# Refining a nanobody against a YCII-related domain

The target was a YCII-related domain-containing protein from the Terrabacteria group, and the binder was a 112-residue nanobody (VHH). All structures and effects on binding described here came from computation, not experiment.

Target sequence: MDLESFELVLLRRPADAPDYPDEELERIQSEHLAYHDRLRKSGEVATNGPVVGQPDPSLRGLTFYRTGSVERSRQLAEADPAVLAGRLAVDIMTWYCPPGTMSLPGTAVTLP

Starting design: EVQLVESGGGLVQAGGSLRLSCVASGITLSGNIVAWYRQPPGNERDWVATIFKGLTFYADSVKGRFTVSRDNAKNTLYLQMNSLEPEDTATYYCWDNRKDIWGQGTLVTVSS

Structure prediction before any mutation:
């Protein structure tokens, strides 16, 4: 069985994340959402969203990249306005799934 | 100053009910992801329930027995706990994802 891969980013709240006034937090959040909307429209992000019910509340969201390069996807994830503001941090890994699972295809993977 | 203050904990017999409250000050809870977590004695903190934009989510262990709700006018999060079991014994914490802030906790002890 063949697979597809995506670059999976976990967005986490760092322990030393700076606080901001509420109006500034709302602006950072709006820019963060707009950034992901732009990346979905460009096709670089397949999907993204927040999580609930996680045992570790520092995990805030997932973003599935489809650039075919962990380095490129890290560069994009680190340019997120919430990351630049220190409000989120990036953990990145490769996620594998059956072909056709996501609405946009990932990188084809041929099993050995 | 941003604070979450839990109350309503206490000693209750198995099968009984308690209602926990979490009053927020310095932050508006409406629109945020707000949750209850609990820490049983000598154990790690576990997720209990979350409310986000009117949607509610529950850990399997409490589903059907606990109800999370929010009163936006009072800026207060509630946890109604019914059919309590000794395994529900824990310190219960309120958490807001936007400010990443925890309350001090309220102890619930369920006696057999």
């Amino acid at each position: 069985m063949d697979l597809e891969s995506f670059e999976l980013v976990l967005l986490r709240r760092p322990a030393d994340a700076p606080d901001y006034p509420d109006e500034e937090l709302e602006r950072i959040q709006s820019e963060h959402l707009a950034y992901h909307d732009r990346l979905r429209k460009s096709g670089e992000v397949a999907t993204n969203g927040p999580v609930v019910g996680q045992p570790d509340p520092s995990l805030r969201g997932l973003t599935f990249y489809r650039t075919g390069s962990v380095e490129r996807s890290r560069q994009l994830a680190e340019a997120d306005p919430a990351v630049l503001a220190g409000r989120l941090a990036v953990d990145i890994m490769t996620w594998y799934c059956p072909p056709g699972t996501m609405s946009l295809p990932g990188t084809a993977v041929t099993l050995p | 100053e941003v604070q979450l203050v839990e109350s309503g904990g206490g000693l209750v017999q198995a099968g009984g009910s308690l209602r926990l409250s979490c009053v927020a000050s310095g932050i508006t809870l409406s629109g945020n992801i707000v949750a209850w977590y609990r820490q049983p004695p000598g154990n790690e903190r576990d997720w209990v329930a979350t409310i986000f934009k009117g949607l509610t989510f529950y850990a399997d262990s409490v589903k059907g027995r606990f109800t999370v709700s929010r009163d936006n006018a009072k800026n207060t999060l509630y946890l109604q706990m019914n059919s309590l079991e000794p395994e529900d014994t824990a310190t219960y914490y309120c958490w807001d994802n936007r400010k990443d802030i925890w309350g001090q906790g309220t102890l619930v002890t369920v006696s057999s």

Residues are numbered sequentially along each chain, not by an antibody scheme.

In the starting model, nanobody residues I33 in CDR1 and T50 and F57 in CDR2 gathered around the target's loop residue V52. From the framework, W47 lay against target G53, Y37 hydrogen-bonded to the backbone of target Q54, and both Y37 and W102 rested on target P57. CDR3 ran across a more charged surface, from target R13 and R60 to the helix carrying D22, L25 and E26.

Each design was built on the best one so far, called the template, and compared with it.

## CDR3 and the patch around target V52

In silico, R98K with K99Y in CDR3 left affinity about the same. K98 kept the salt bridge to target E26 but lost arginine's hydrogen bonds to target D22 and R87. Y99 gave up lysine's polar links to target D19, Y20 and D22, leaning on D22 and L25, while binder D100 gained a salt bridge to target R13. Gains and losses may have cancelled, and the starting design remained the template.

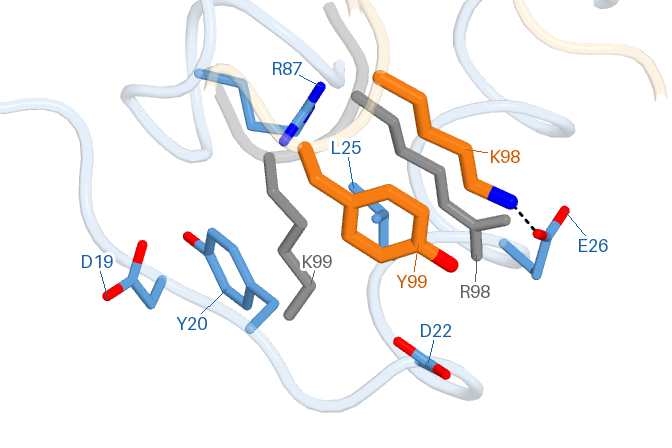
R98K and K99Y near target D19, D22, L25 and E26, with old side chains in gray, new ones in orange and target residues in blue. These views use one predicted model apiece and draw its polar contacts as dashes; the discussion ignores those that don't recur across predictions.

When binding was computed for T50F in CDR2 with R98K, the variant bound far less strongly than the template. It could not be placed reliably on the target. Since R98K had been tolerated in the previous design, the likelier cause was phenylalanine, perhaps too bulky for threonine's place against target V52.

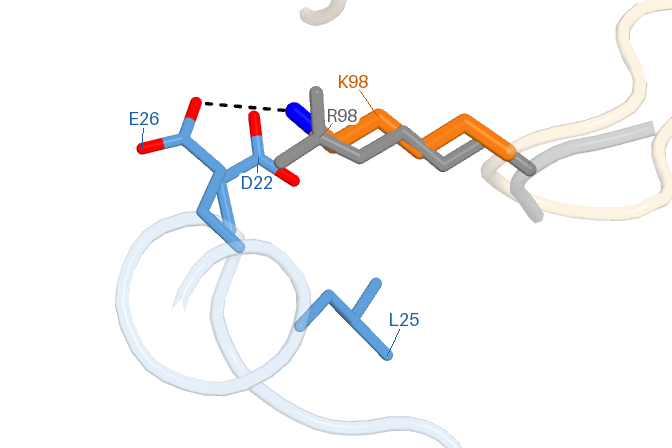
R98K beside target D22, L25 and E26.

Following G26Y in CDR1 and K99N, the modelled complex showed essentially unchanged binding. Glycine had only grazed target D22, and tyrosine found no lasting partner. N99 lost the salt bridges to target D19 and D22, but new ones, from binder R98 to target D22 and binder D100 to target R13, may have compensated. Neither change was kept.

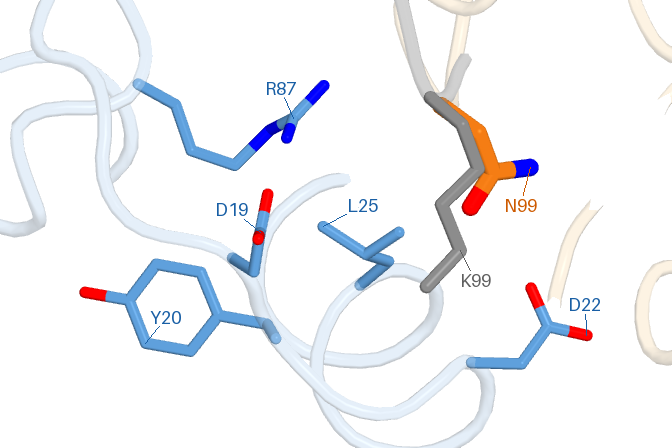
K99N among target D19, Y20, D22 and L25.

The CDR2 changes K53Y and F57Y were predicted to lower affinity. Binder K53 had made no stable contact, whereas F57 had rested on target V52. The variant's position was uncertain, so contacts could not explain the loss.

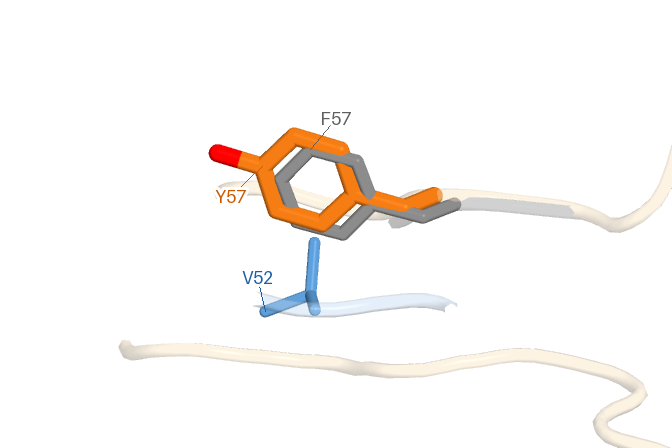
F57Y next to target V52.

Assessed computationally, a design pairing F57Y with N97E in CDR3 bound about as strongly as the template. Y57 still covered target V52. E97 kept the backbone hydrogen bond to target R60 and added packing and a salt bridge there, possibly offset by the cost of stripping water from the charges. The design was not kept, but its tolerance of F57Y cast suspicion on K53Y in the previous one.

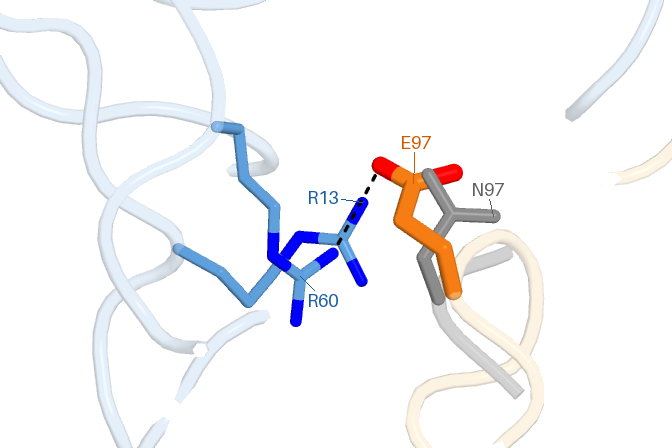
N97E near target R13 and R60.

With F57L and the CDR3 change W95Q, predicted binding was severely impaired. No dependable arrangement of the complex emerged. The template's aromatic rings had covered target V52 (from F57) and target P57 and R60 (from W95), and smaller side chains probably could not replace that packing.

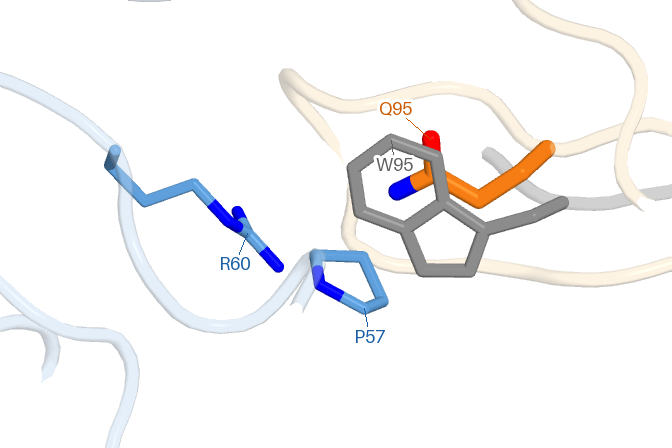
W95Q beside target P57 and R60.

In silico, T50I with F57I lowered affinity sharply. Both original residues had touched target V52, and the variant found no convincing fit. Isoleucine might seem a natural partner for valine, but shape apparently mattered here as well as hydrophobicity.

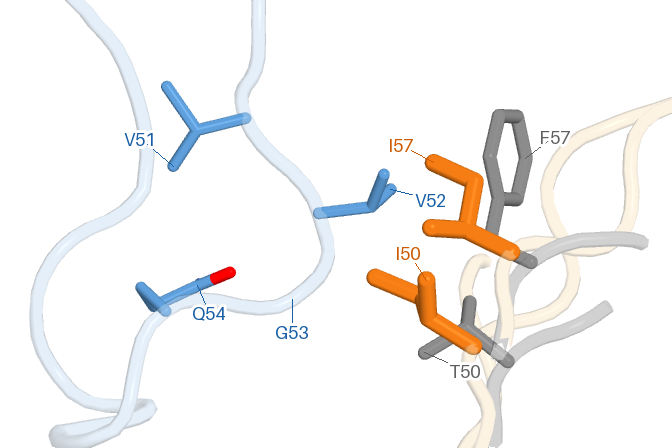
T50I and F57I laid onto the template's pose, near target V51, V52, G53 and Q54.

The variant carrying F57L and the CDR3 change D100G was computed to bind far more weakly than the template. Its placement was unresolved. Besides losing the ring on target V52, it lacked the aspartate that had lain against target R13 and paired with R60, and either loss could have been responsible.

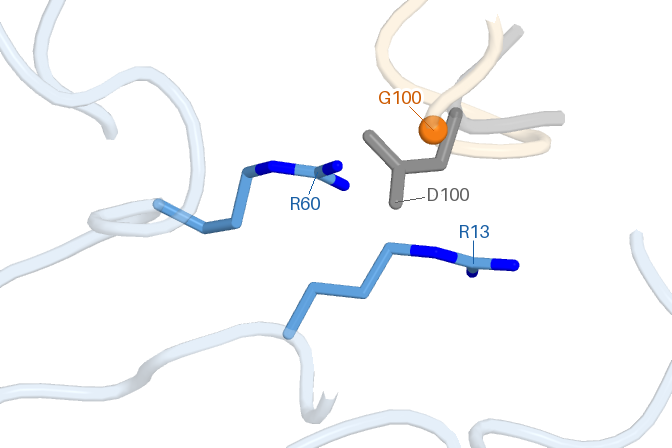
D100G near target R13 and R60.

After F57R and R98G, the modelled complex showed greatly impaired binding. It had no well-defined geometry. Arginine would have brought a charge to the nonpolar target V52, while glycine removed the side chain that had gripped target D22 and E26.

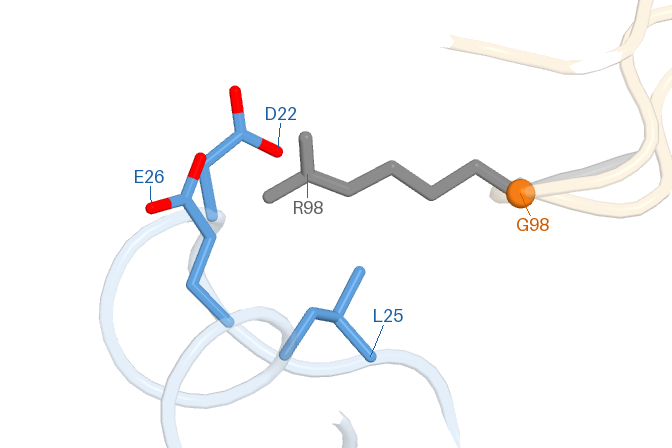
R98G overlaid on the template's pose, with target D22, L25 and E26.

Combining F57R with N97L was predicted to reduce affinity steeply. Again the binder could not be positioned with confidence. N97 had bonded to target R60 through its backbone, which leucine could in principle also do, making the arginine facing target V52 a plausible but unproven culprit.

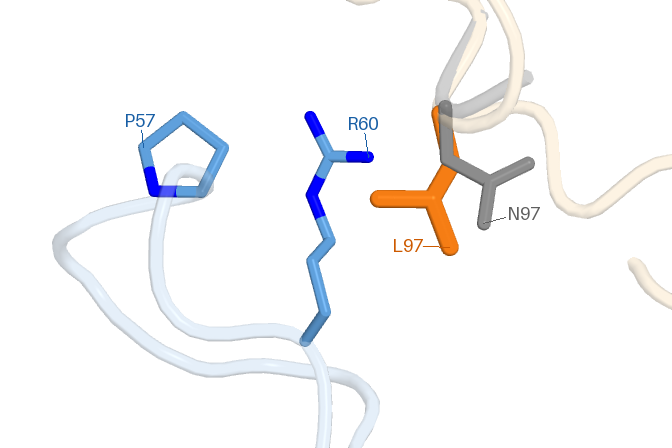
N97L laid onto the template's pose, near target P57 and R60.

Evaluated in the model, the F57M and R98D variant bound much less strongly than the template. No trustworthy structure resulted. Aspartate would have faced the target's acidic D22 and E26, suggesting repulsion, and methionine offered target V52 no ring.

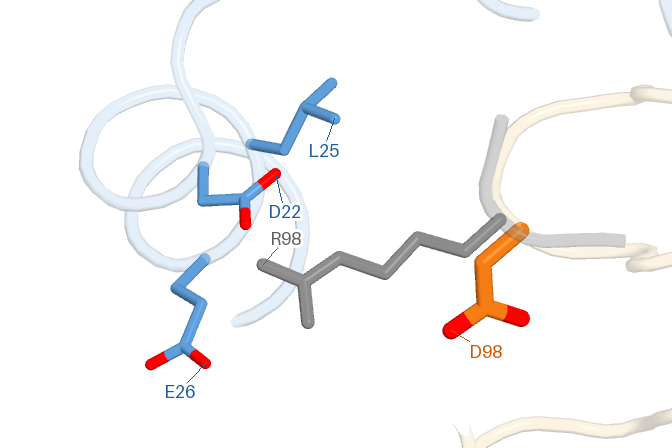
R98D superposed on the template's pose, beside target D22, L25 and E26.

## CDR3 between the target's helix and arginines

Following N97Q and R98W, the complex showed improved predicted binding. Q97 retained the backbone bond to target R60, packed against it, and reached far enough to hydrogen-bond with target Q54 and the backbone of V51. W98 gave up arginine's links to target D22 and E26 but settled on I28 and Q29 of the same helix, bonding to the backbone of target L25 and still holding R87.

The neighbours adjusted too. Binder K99 left target D19 and Y20 for E26 and R87, and binder D100 gained a salt bridge to target R13. The helix seemed to welcome a broad ring, although the two changes were not separated. This design became the template.

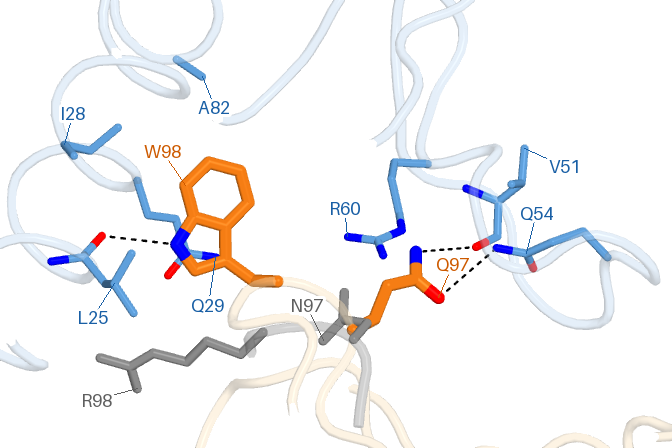
N97Q and R98W among target L25, I28, Q29, V51, Q54 and R60.

In silico, K99N with D100L caused a large drop in affinity. The variant had no reliable placement. K99 had formed a salt bridge with target E26, and D100 with target R13 and R60. Because K99N had been tolerated on the earlier template, removing the acid from those arginines was the more probable cause.

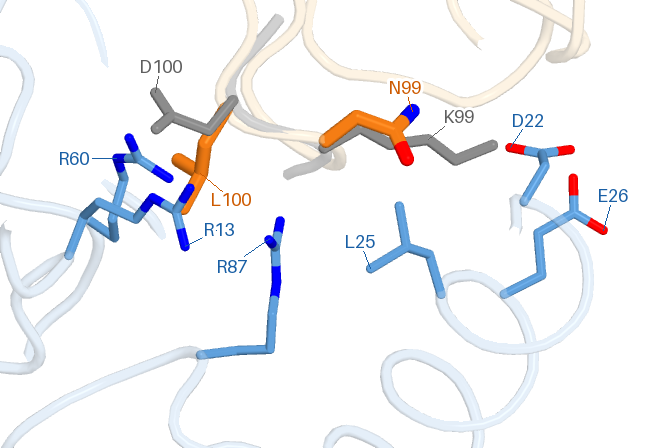
K99N and D100L laid onto the template's pose, near target R13, E26, R60 and R87.

A design with I27L in CDR1 and D100F was calculated to bind less strongly than the template. L27 lost a marginal contact with target D22. F100 lay against target R13, P57 and S58 but could form no salt bridges. Binder Q97 also lost its bonds to target V51 and Q54, and binder W95 came away from target R60. Added packing apparently did not make up for the disrupted polar network.

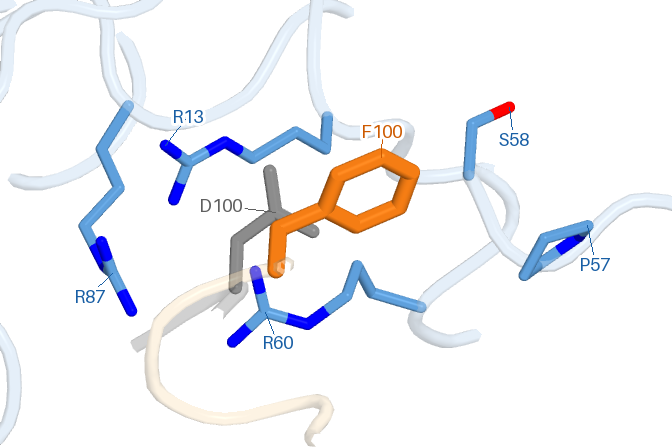
D100F among target R13, P57, S58 and R60.

## CDR1 and CDR2

After the CDR1 changes T28S and N32D, modelled binding improved. Neither original residue had engaged the target consistently. S28 now made a backbone hydrogen bond to target D22, while D32 sat near target E26, a normally unfavorable meeting of like charges. The new bond or a subtle loop shift may have outweighed this, but the contacts explained the gain only partly. Both changes entered the template.

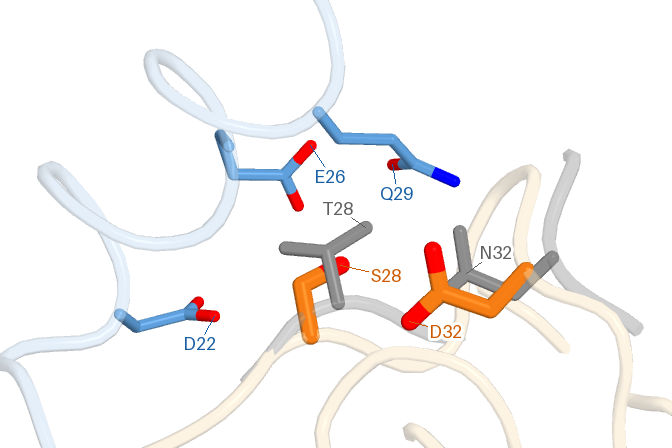
T28S and N32D near target D22, E26 and Q29.

In CDR2, T50S with F52L was predicted to raise affinity. S50 stayed against target V52, and L52 joined it there, whereas binder F52 had merely brushed target P50. Smaller side chains may have let the loop fit more snugly around the valine. The pair was carried forward.

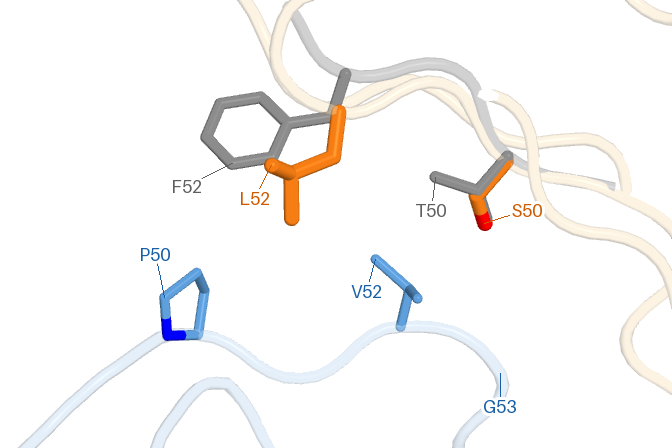
T50S and F52L beside target P50, V52 and G53.

## CDR3 against the target's helix

When W98R with K99R was assessed, the variant was expected to bind far less strongly than the template. By now W98 nestled among target L25, I28, Q29, A82, R87 and L88, and arginine preserved only the backbone bond to R87. R99 engaged target Y20, D22 and L25 but not E26. CDR1 also lost its hold on target D22.

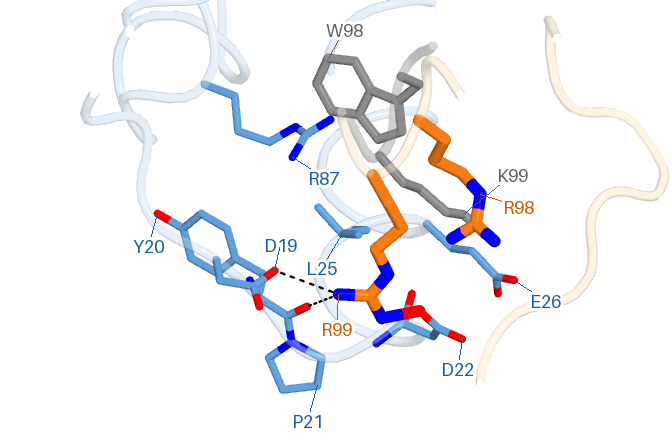
W98R and K99R near target Y20, D22, L25, E26 and R87.

Following F57Y and W98R, computed binding was heavily impaired. Y57 remained on target V52. R98 formed salt bridges with target D22 and E26 but lost most of tryptophan's packing, and CDR1 again let go of target D22. Given the earlier tolerance of F57Y, this suggested that charge pairing could not substitute for the ring at position 98.

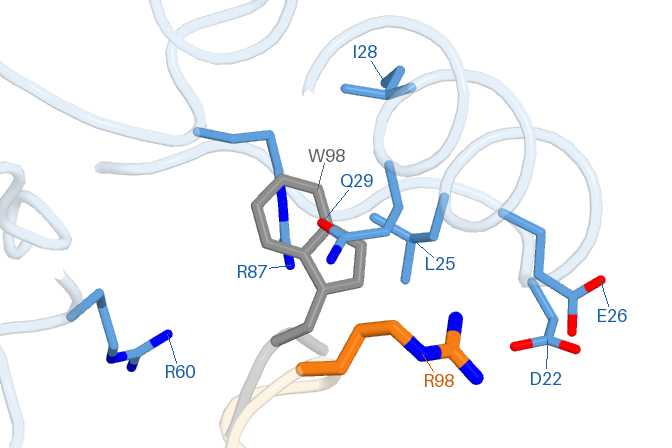
W98R among target D22, L25, E26, I28 and Q29.

## The whole interface

The best design carried T28S, N32D, T50S, F52L, N97Q and R98W. Its predicted binding was far better than the starting design's, and its interface was modelled with confidence.

Final design: EVQLVESGGGLVQAGGSLRLSCVASGISLSGDIVAWYRQPPGNERDWVASILKGLTFYADSVKGRFTVSRDNAKNTLYLQMNSLEPEDTATYYCWDQWKDIWGQGTLVTVSS

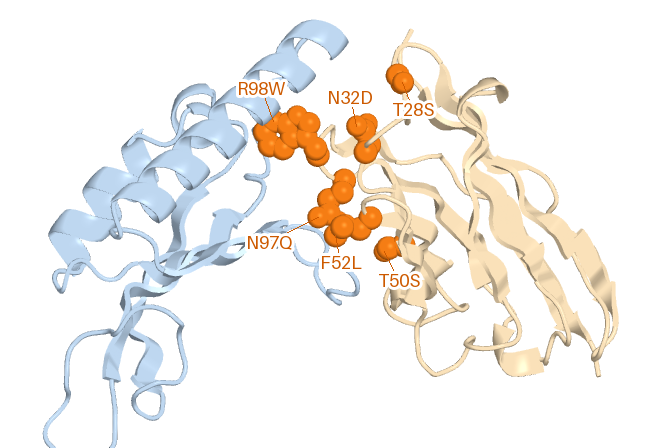
The final complex, with the target in pale blue, the binder in pale orange and side chains that differ from the start as orange spheres.

Because changes came in pairs, preferences at single positions remain inferences. In CDR3, the predictions favored tryptophan at 98 for the largely nonpolar surface around target L25, I28 and L88, glutamine at 97 to reach the backbone of target V51, and aspartate at 100 for target R13 and R60. Position 99 looked more forgiving, at least on the starting design.

Around target V52, they favored a small residue at binder position 50, leucine at 52 and an aromatic ring at 57. Binder S28 and D32 were favored together beside the target's helix, while binder Y37, W95 and W102 continued to cover target P57.

The predictions argued against enlarging position 50, removing the ring at 57 or 95, losing the acid at 100, or trading the packing of W98 for salt bridges.